A nanobody against a putative quinol monooxygenase

The target was a putative quinol monooxygenase from Sphingomonadaceae, possibly one domain of a larger protein. Its binding site spanned helices, strands and a connecting loop, with hydrophobic and charged side chains lying close together.

Target sequence: MPDLQHGSIATLIEFTVDVARLDEFLAYMAEVAPGTRSFAGNLGFWTYADPENPAHVVHHVAWDSLASQLRYMEWRESTGVFDMIRSFIIEGPQLTYWQLTDIY

The binder was a nanobody, numbered here sequentially along its chain.

Starting sequence: QVQLVESGGGVVQPGRSLRLSCAASGSISGIFNMGWYRQAPGKQRELVASILRHFGFENYADSVKGRFTISRDNSKNTMYLQMNSLKPEDTAVYYCYAESLDLDTLNSGRTYKYWGQGTQVTVSS

Computed backbone of the complex, before any changes:
């Protein structure tokens, strides 16, 4: 696991992609996800799928600060990656911010 | 500190159009979600439309889908609501809102909501 610590920031992004394009979406994510993991301040990137609906996913992205997360968001917007990701989505996304408090 | 100022409200006949504007100013770099709520007399404030800033994903209430369009002009820090095919049921005070990250409190994860003062839209013959 990346070095998460008290005060790290998590973003949770929940959405459903078009099931007919799920394989295409996963291939696109494999192409772009390394850029997220290598971006300054990234502490982790985990993806989850609903066991009953693999097109219903949650992306969990951890950051060392809100400033790093904001710089990342601006970068991805400017490169057109978010436009491409949006083209796959039929429901959502829902975006929430969380602070890591305890690690057991 | 985000300030939101709405404009473009008014009185129109059914079937006509209006375009609302919301100008954002202040510490706007943390804004991640923007949109419009409305409140009719005797009713609770309800979501009309929203847009996630960086994702560009638009959400609409079912009652306005196909008739209303939300958009942004990033160069002017202005958001718009194009309201077509207006109905008497659309009569309400329309509020611009924004959700922003708290960049002053390091790593809090805290977000704030900001509201405009509202603009009246009245659809009547």
């Amino acid at each position: 696991m990346p070095d998460l610590q008290h005060g790290s920031i998590a973003t949770l992004i929940e959405f459903t992609v078009d099931v007919a394009r799920l394989d295409e979406f996963l291939a696109y994510m494999a192409e772009v996800a390394p850029g997220t993991r290598s971006f300054a301040g990234n502490l982790g990137f985990w993806t989850y799928a609903d066991p009953e609906n693999p097109a219903h996913v949650v992306h969990h992205v951890a950051w060392d600060s809100l400033a790093s997360q904001l710089r990342y968001m601006e970068w991805r917007e400017s490169t057109g990656v978010f436009d491409m990701i949006r083209s796959f989505i039929i429901e959502g996304p829902q975006l929430t911010y969380w602070q890591l408090t305890d690690i057991y | 500190q985000v300030q939101l100022v709405e404009s473009g409200g008014g009185v129109v006949q059914p079937g006509r159009s209006l375009r609302l504007s919301c100008a954002a100013s202040g510490s706007i770099s943390g804004i991640f979600n923007m949109g419009w709520y409305r409140q009719a007399p005797g009713k609770q404030r309800e979501l009309v439309a929203s847009i996630l800033r960086h994702f560009g994903f638009e959400n609409y209430a079912d009652s306005v889908k196909g008739r209303f369009t939300i958009s942004r002009d990033n160069s002017k820090n202005t958001m718009y609501l194009q309201m077509n095919s207006l109905k008497p049921e659309d009569t309400a005070v329309y509020y611009c809102y924004a959700e922003s990250l708290d960049l002053d409190t390091l790593n809090s994860g805290r977000t704030y909501k900001y509201w405009g003062q509202g603009t009246q839209v009245t659809v009547s013959s």

All structures, and every rise or fall in binding, came from computation and were not checked by experiment.

In the starting design, the binder's CDR2 loop placed H54 against the target's M73, E74, E77 and F82, F55 against I13, M73 and F82, and F57 against R86, I89, G92 and P93, with L52 also touching P93. The binder's F32 in CDR1 and L101 and T111 in CDR3 gathered around target Y97, while N107 hydrogen-bonded to the target's backbone. This design served as the first lead, and each variant was built on and compared with the current lead.

The first variant changed G to Y at position 56, in CDR2, and was predicted to weaken binding greatly. The glycine had only grazed target R86, and with tyrosine the nanobody could not be placed reliably. Glycine allows backbone angles that other residues disfavor, so the loop may have needed its flexibility or its small size.

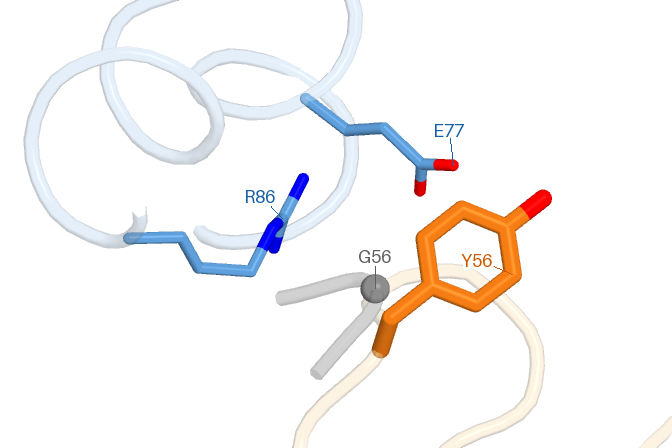
G to Y at binder position 56 near target E77 and R86, with the old side chain gray, the new one orange and target residues blue. Here and below, any dashes link polar atoms that lie close in one sampled model; the text follows the consensus of the predictions, so the two can differ.

Changing F to I at position 55 lowered computed binding. The phenylalanine had rested against target I13, M73 and F82 while its backbone hydrogen-bonded to R86. The isoleucine variant had no dependable bound arrangement. Isoleucine is also hydrophobic, but it is shorter and branches near the backbone, so it probably could not fill the space as a flat ring did.

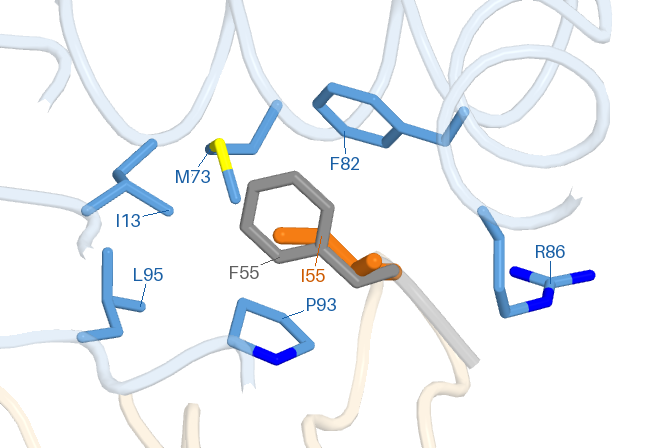
F to I at binder position 55, with target I13, M73, F82, R86, P93 and L95.

With F to S at position 57, computed binding went up. The ring had touched target R86, I89, G92 and P93, whereas serine reached only P93. Meanwhile the binder's F55 left M73 and gained I85, R86 and I89. The smaller residue may have let its neighbor settle differently, making up for the lost contacts. This variant became the current lead.

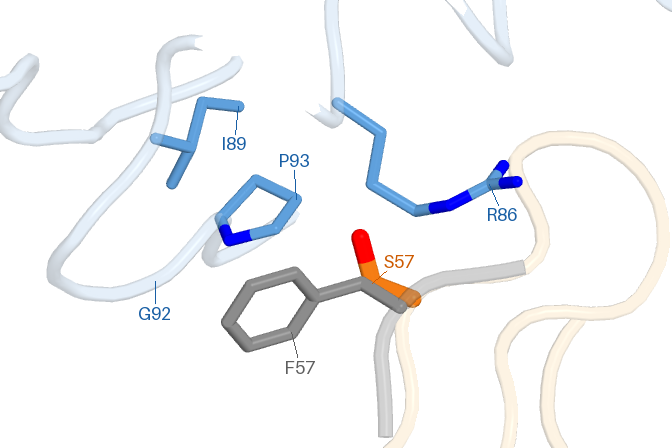
F to S at binder position 57, with target R86, I89, G92 and P93.

The next variant combined F to Y at position 55 with G to N at position 56, and computed binding fell sharply. In the lead, F55 lay among target F82, I85, R86, I89 and P93, with G56 at the edge of R86; the variant yielded no trustworthy complex. A hydroxyl could be costly in such oily surroundings, but losing the glycine might have been enough by itself.

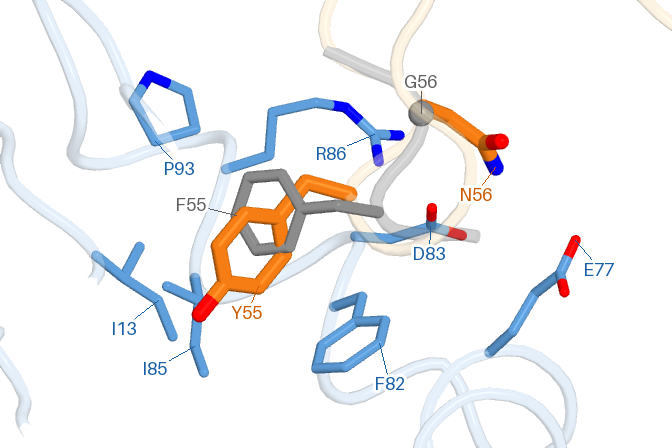
F to Y at binder position 55 and G to N at 56, overlaid on the earlier design's pose, with target residues including F82, I85, R86 and P93.

G to R at position 56, together with L to R at position 106 in CDR3, was predicted to weaken binding severely. Neither original residue had much contact with the target, yet the variant's placement became uncertain. Arginine at 56 would bring positive charge near target R86, although a need for glycine would better account for all the replacements tried there. The share due to position 106 could not be separated.

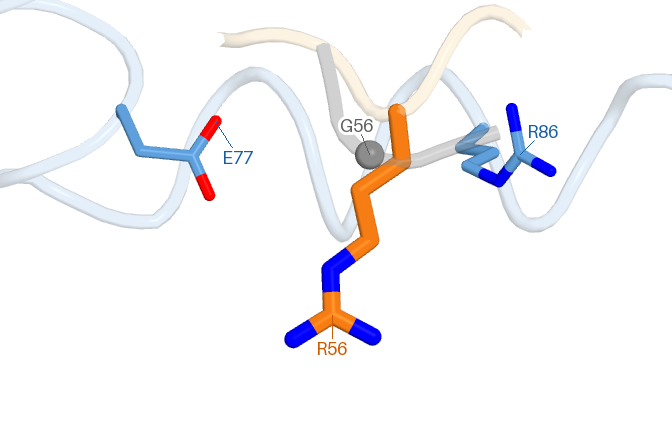
G to R at binder position 56, with target E77 and R86.

Pairing H to L at position 54 with N to E at position 107 brought a large drop in computed binding. H54 had touched target M73 and hydrogen-bonded to E77. N107 had lain against I9 and S65, with hydrogen bonds to the backbone of G7 and, through its own backbone, to Q99. No reliable complex emerged. Neither leucine nor charged glutamate has a side chain that donates hydrogen bonds, so either change could have removed a polar anchor.

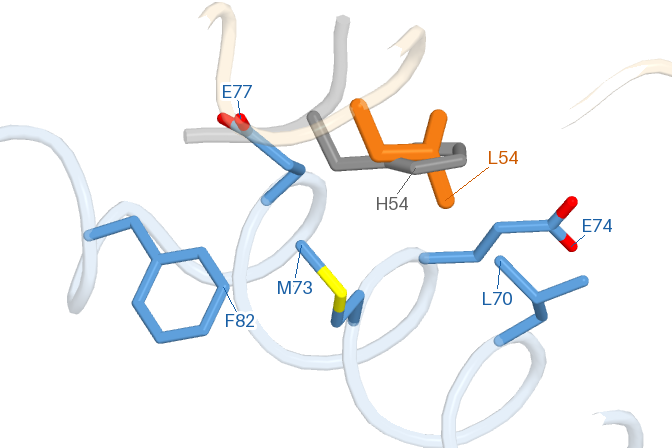
H to L at binder position 54, with target L70, M73, E74, E77 and F82.

Computed binding also went down steeply with H to M at position 54 and F to N at position 55. The modelling did not settle on a bound position. Methionine could not be expected to reproduce the histidine's bond to target E77, and asparagine put a small polar group where a ring had met F82, I85 and I89. Either loss, or both, might have been responsible.

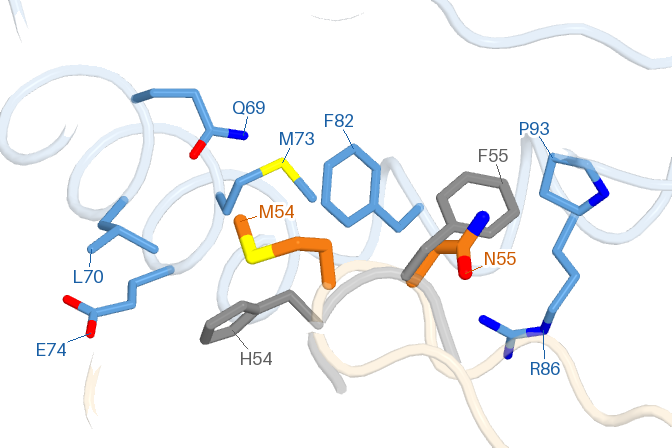
H to M at binder position 54 and F to N at 55, overlaid on the earlier design's pose, with target residues including M73, E74, F82 and R86.

Changing K to D at position 113, in CDR3, was predicted to weaken binding greatly. The lysine had no lasting contact with the target, yet the variant could not be docked with confidence. The contacts did not explain this. Reversing the charge may have disturbed the loop itself.

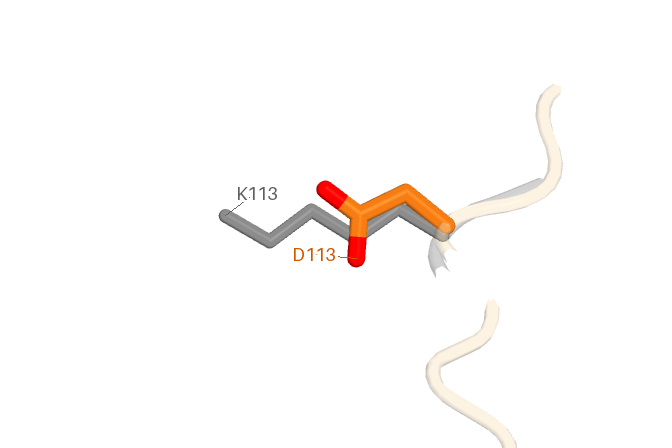
K to D at binder position 113, overlaid on the earlier design's pose, with no target residue near enough to be drawn.

L to Y at position 106, made alone, sent computed binding far down. This leucine likewise had no persistent partner on the target, and the variant's binding mode was unresolved. Again the contacts offered no explanation, though the leucine may have helped shape CDR3.

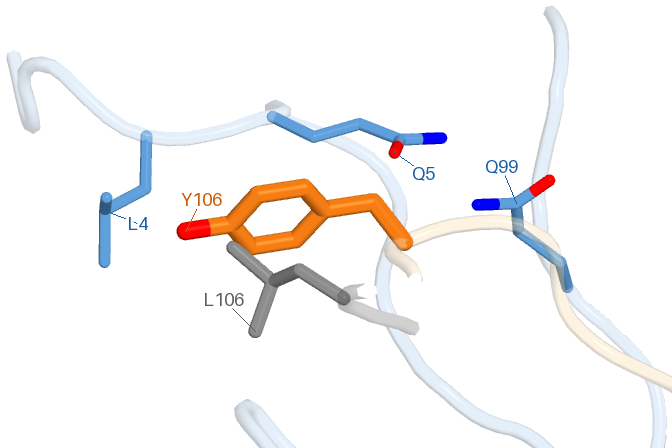
L to Y at binder position 106, overlaid on the earlier design's pose, with target L4, Q5 and Q99.

A change of D to Q at position 102 was predicted to weaken binding. Both residues merely brushed target L66. The differences appeared in CDR2, where H54 gained target F82 and F55 traded I85, R86 and I89 for I13 and L95. Any effect of the aspartate was therefore probably indirect.

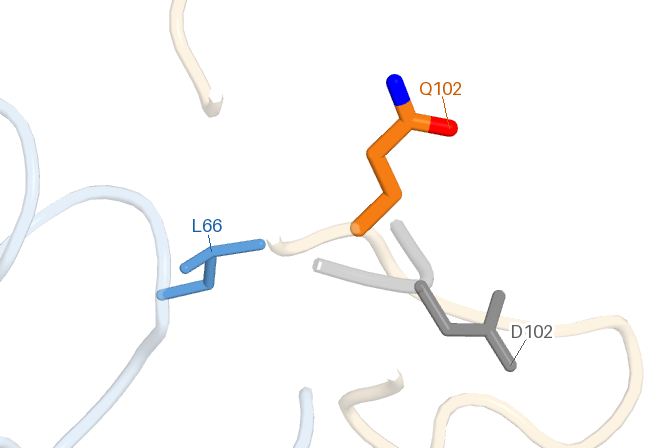
D to Q at binder position 102, with target L66.

S to F at position 57, combined with G to L at position 109, was predicted to strengthen binding greatly. The restored phenylalanine covered target R86 and I89 as well as P93. In CDR3, G109 had only skimmed target I9, Y97 and Q99, but leucine nestled against I9, L66, Y97, W98 and Q99 and made a backbone hydrogen bond to Q99. It seemed to fill a largely hydrophobic space that glycine had left open. Elsewhere, binder R53 formed a salt bridge with target E74, H54 gained F82, and F55 returned to M73 from I85, R86 and I89. This variant, carrying both changes, became the current lead.

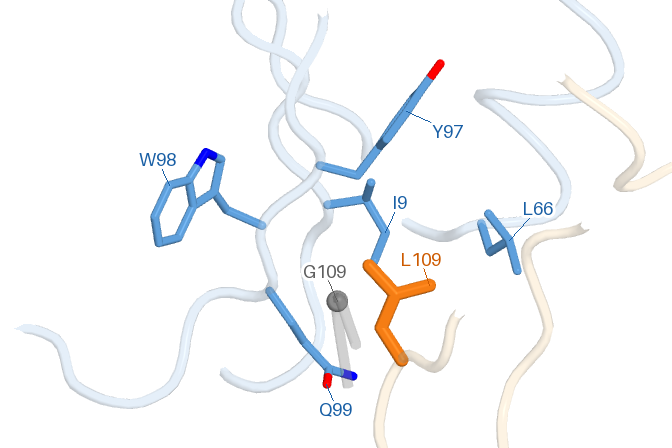
G to L at binder position 109, with target I9, L66, Y97, W98 and Q99.

With H to Y at position 54 and F to Q at position 57, computed binding went down. Tyrosine still lay against target M73 and F82 and touched E77, but the hydrogen bond to E77 and the contact with E74 were gone. Glutamine kept only P93, and binder F55 shifted from M73 toward I13, I85 and P93. Since serine at 57 had earlier given up similar contacts without harm, the lost hydrogen bond was a plausible cause, though neither change was tested alone.

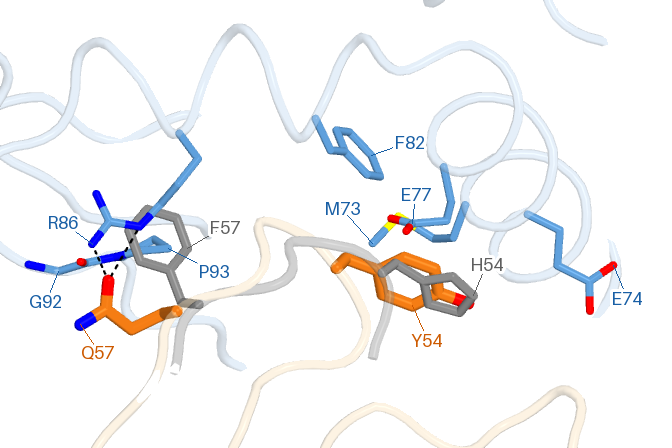
H to Y at binder position 54 and F to Q at 57, with target residues including M73, E77, F82, R86 and P93.

Changing S to L at position 108 left computed binding about the same, and the lead was kept. Serine and leucine each made only glancing contact with target Q99. The added hydrophobic bulk apparently found nothing to bury itself against.

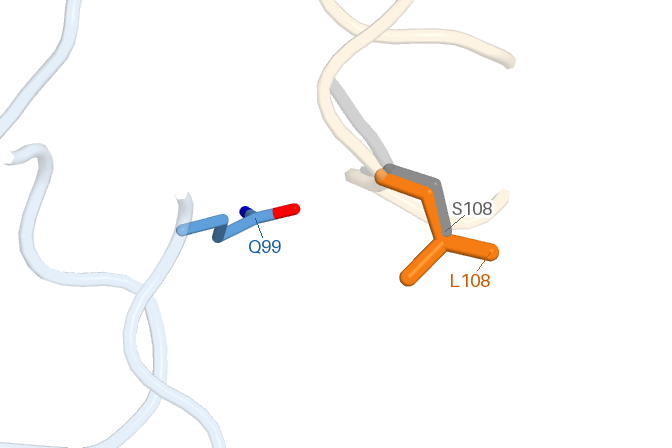
S to L at binder position 108, with target Q99.

The combination of D to K at position 102 and L to Y at position 109 was predicted to weaken binding. Lysine lost the faint contact with target L66. Tyrosine kept I9, L66 and Q99 and added hydrogen bonds to the backbone of G7 and L66, but gave up Y97 and W98. The salt bridge from binder R53 to target E74 also disappeared, and H54 lost F82. Leucine may have fitted the space better, but replacing D102 had already lowered computed binding once, so tyrosine could not be singled out.

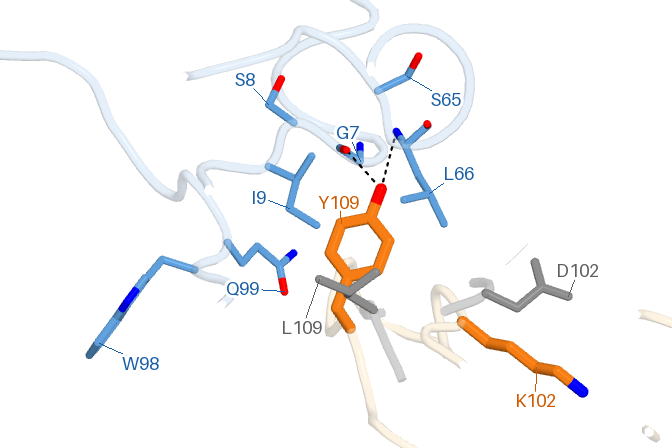
D to K at binder position 102 and L to Y at 109, with target residues including G7, I9, L66, W98 and Q99.

F to W at position 55 made little difference to computed binding and was not carried forward. Tryptophan retained target F82, L95 and the backbone hydrogen bond to R86, while exchanging M73 for I13 and I85. The patch appeared to accept a larger aromatic ring without rewarding it.

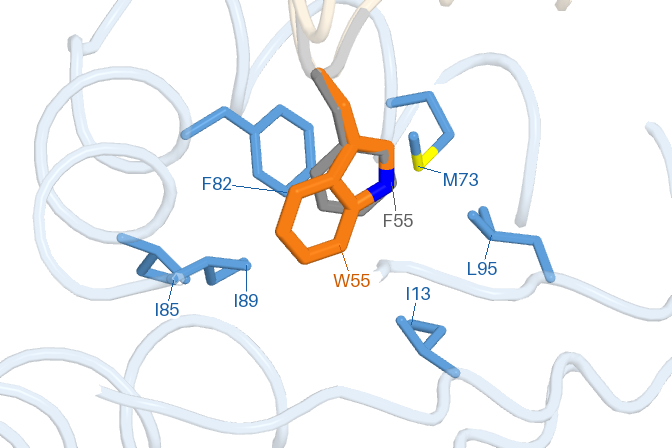
F to W at binder position 55, with target I13, M73, F82, I85, I89 and L95.

After a change of F to Y at position 32, in CDR1, computed binding was essentially unchanged, so the lead stood. Both rings leaned against target Y97, and the added hydroxyl showed no new partner.

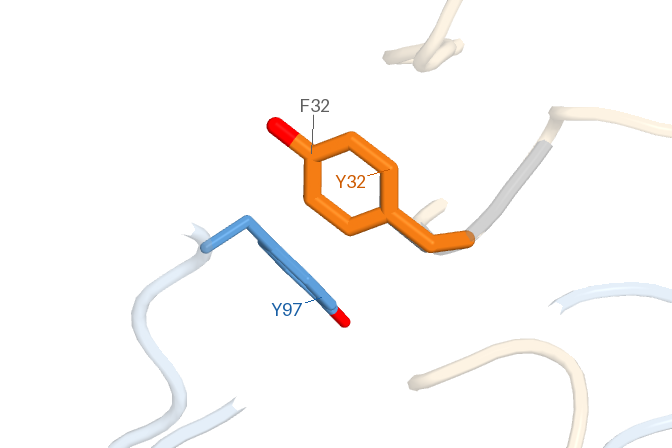
F to Y at binder position 32, with target Y97.

The best design overall was the variant that restored F57 and introduced L109.

Final sequence: QVQLVESGGGVVQPGRSLRLSCAASGSISGIFNMGWYRQAPGKQRELVASILRHFGFENYADSVKGRFTISRDNSKNTMYLQMNSLKPEDTAVYYCYAESLDLDTLNSLRTYKYWGQGTQVTVSS

Its interface was modelled with confidence, and it was predicted to bind far more strongly than the starting design. Because position 57 had returned to phenylalanine, G to L at position 109 was the only net change and could be credited with that gain.

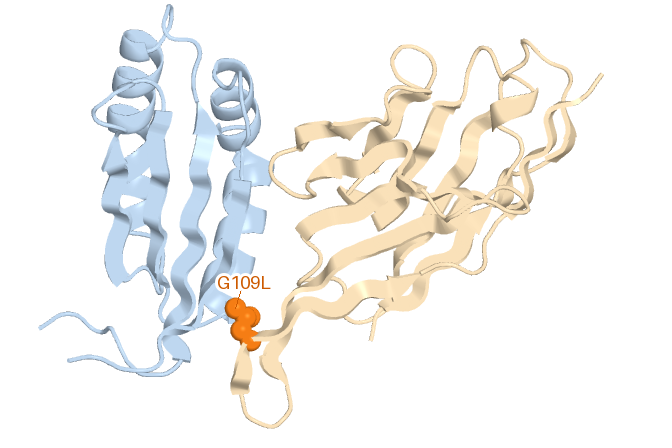
The whole final complex, with the target pale blue, the binder pale orange and the side chain that differs from the start as orange spheres.

The predictions favored a binder that held two regions of this target. In the first, leucine at binder position 109 filled the space among target I9, L66, Y97 and W98, supported by F32 and L101 on Y97, L101 and L103 on L66, and backbone hydrogen bonds from positions 107 and 109 to Q99. In the second, they favored a large aromatic residue, F or W, at position 55 against target F82 and L95, and histidine at 54 to touch M73 while bonding to E77. Polar partners met the target's acidic residues: binder R53 paired with E74, and framework R72 and N74 with E77. Position 57 was more adaptable, with serine preferred before L109 was present and phenylalanine retained alongside it.

The predictions argued against replacing the binder's G56, putting a smaller nonaromatic residue at 55, or altering D102, L106 and K113, even though most of these residues scarcely met the target. Replacements of H54 and N107 also fared poorly, although only in combinations. Extra bulk at 32, 55 or 108 brought no computed gain; it paid at 109, where a hydrophobic surface lay ready to receive it.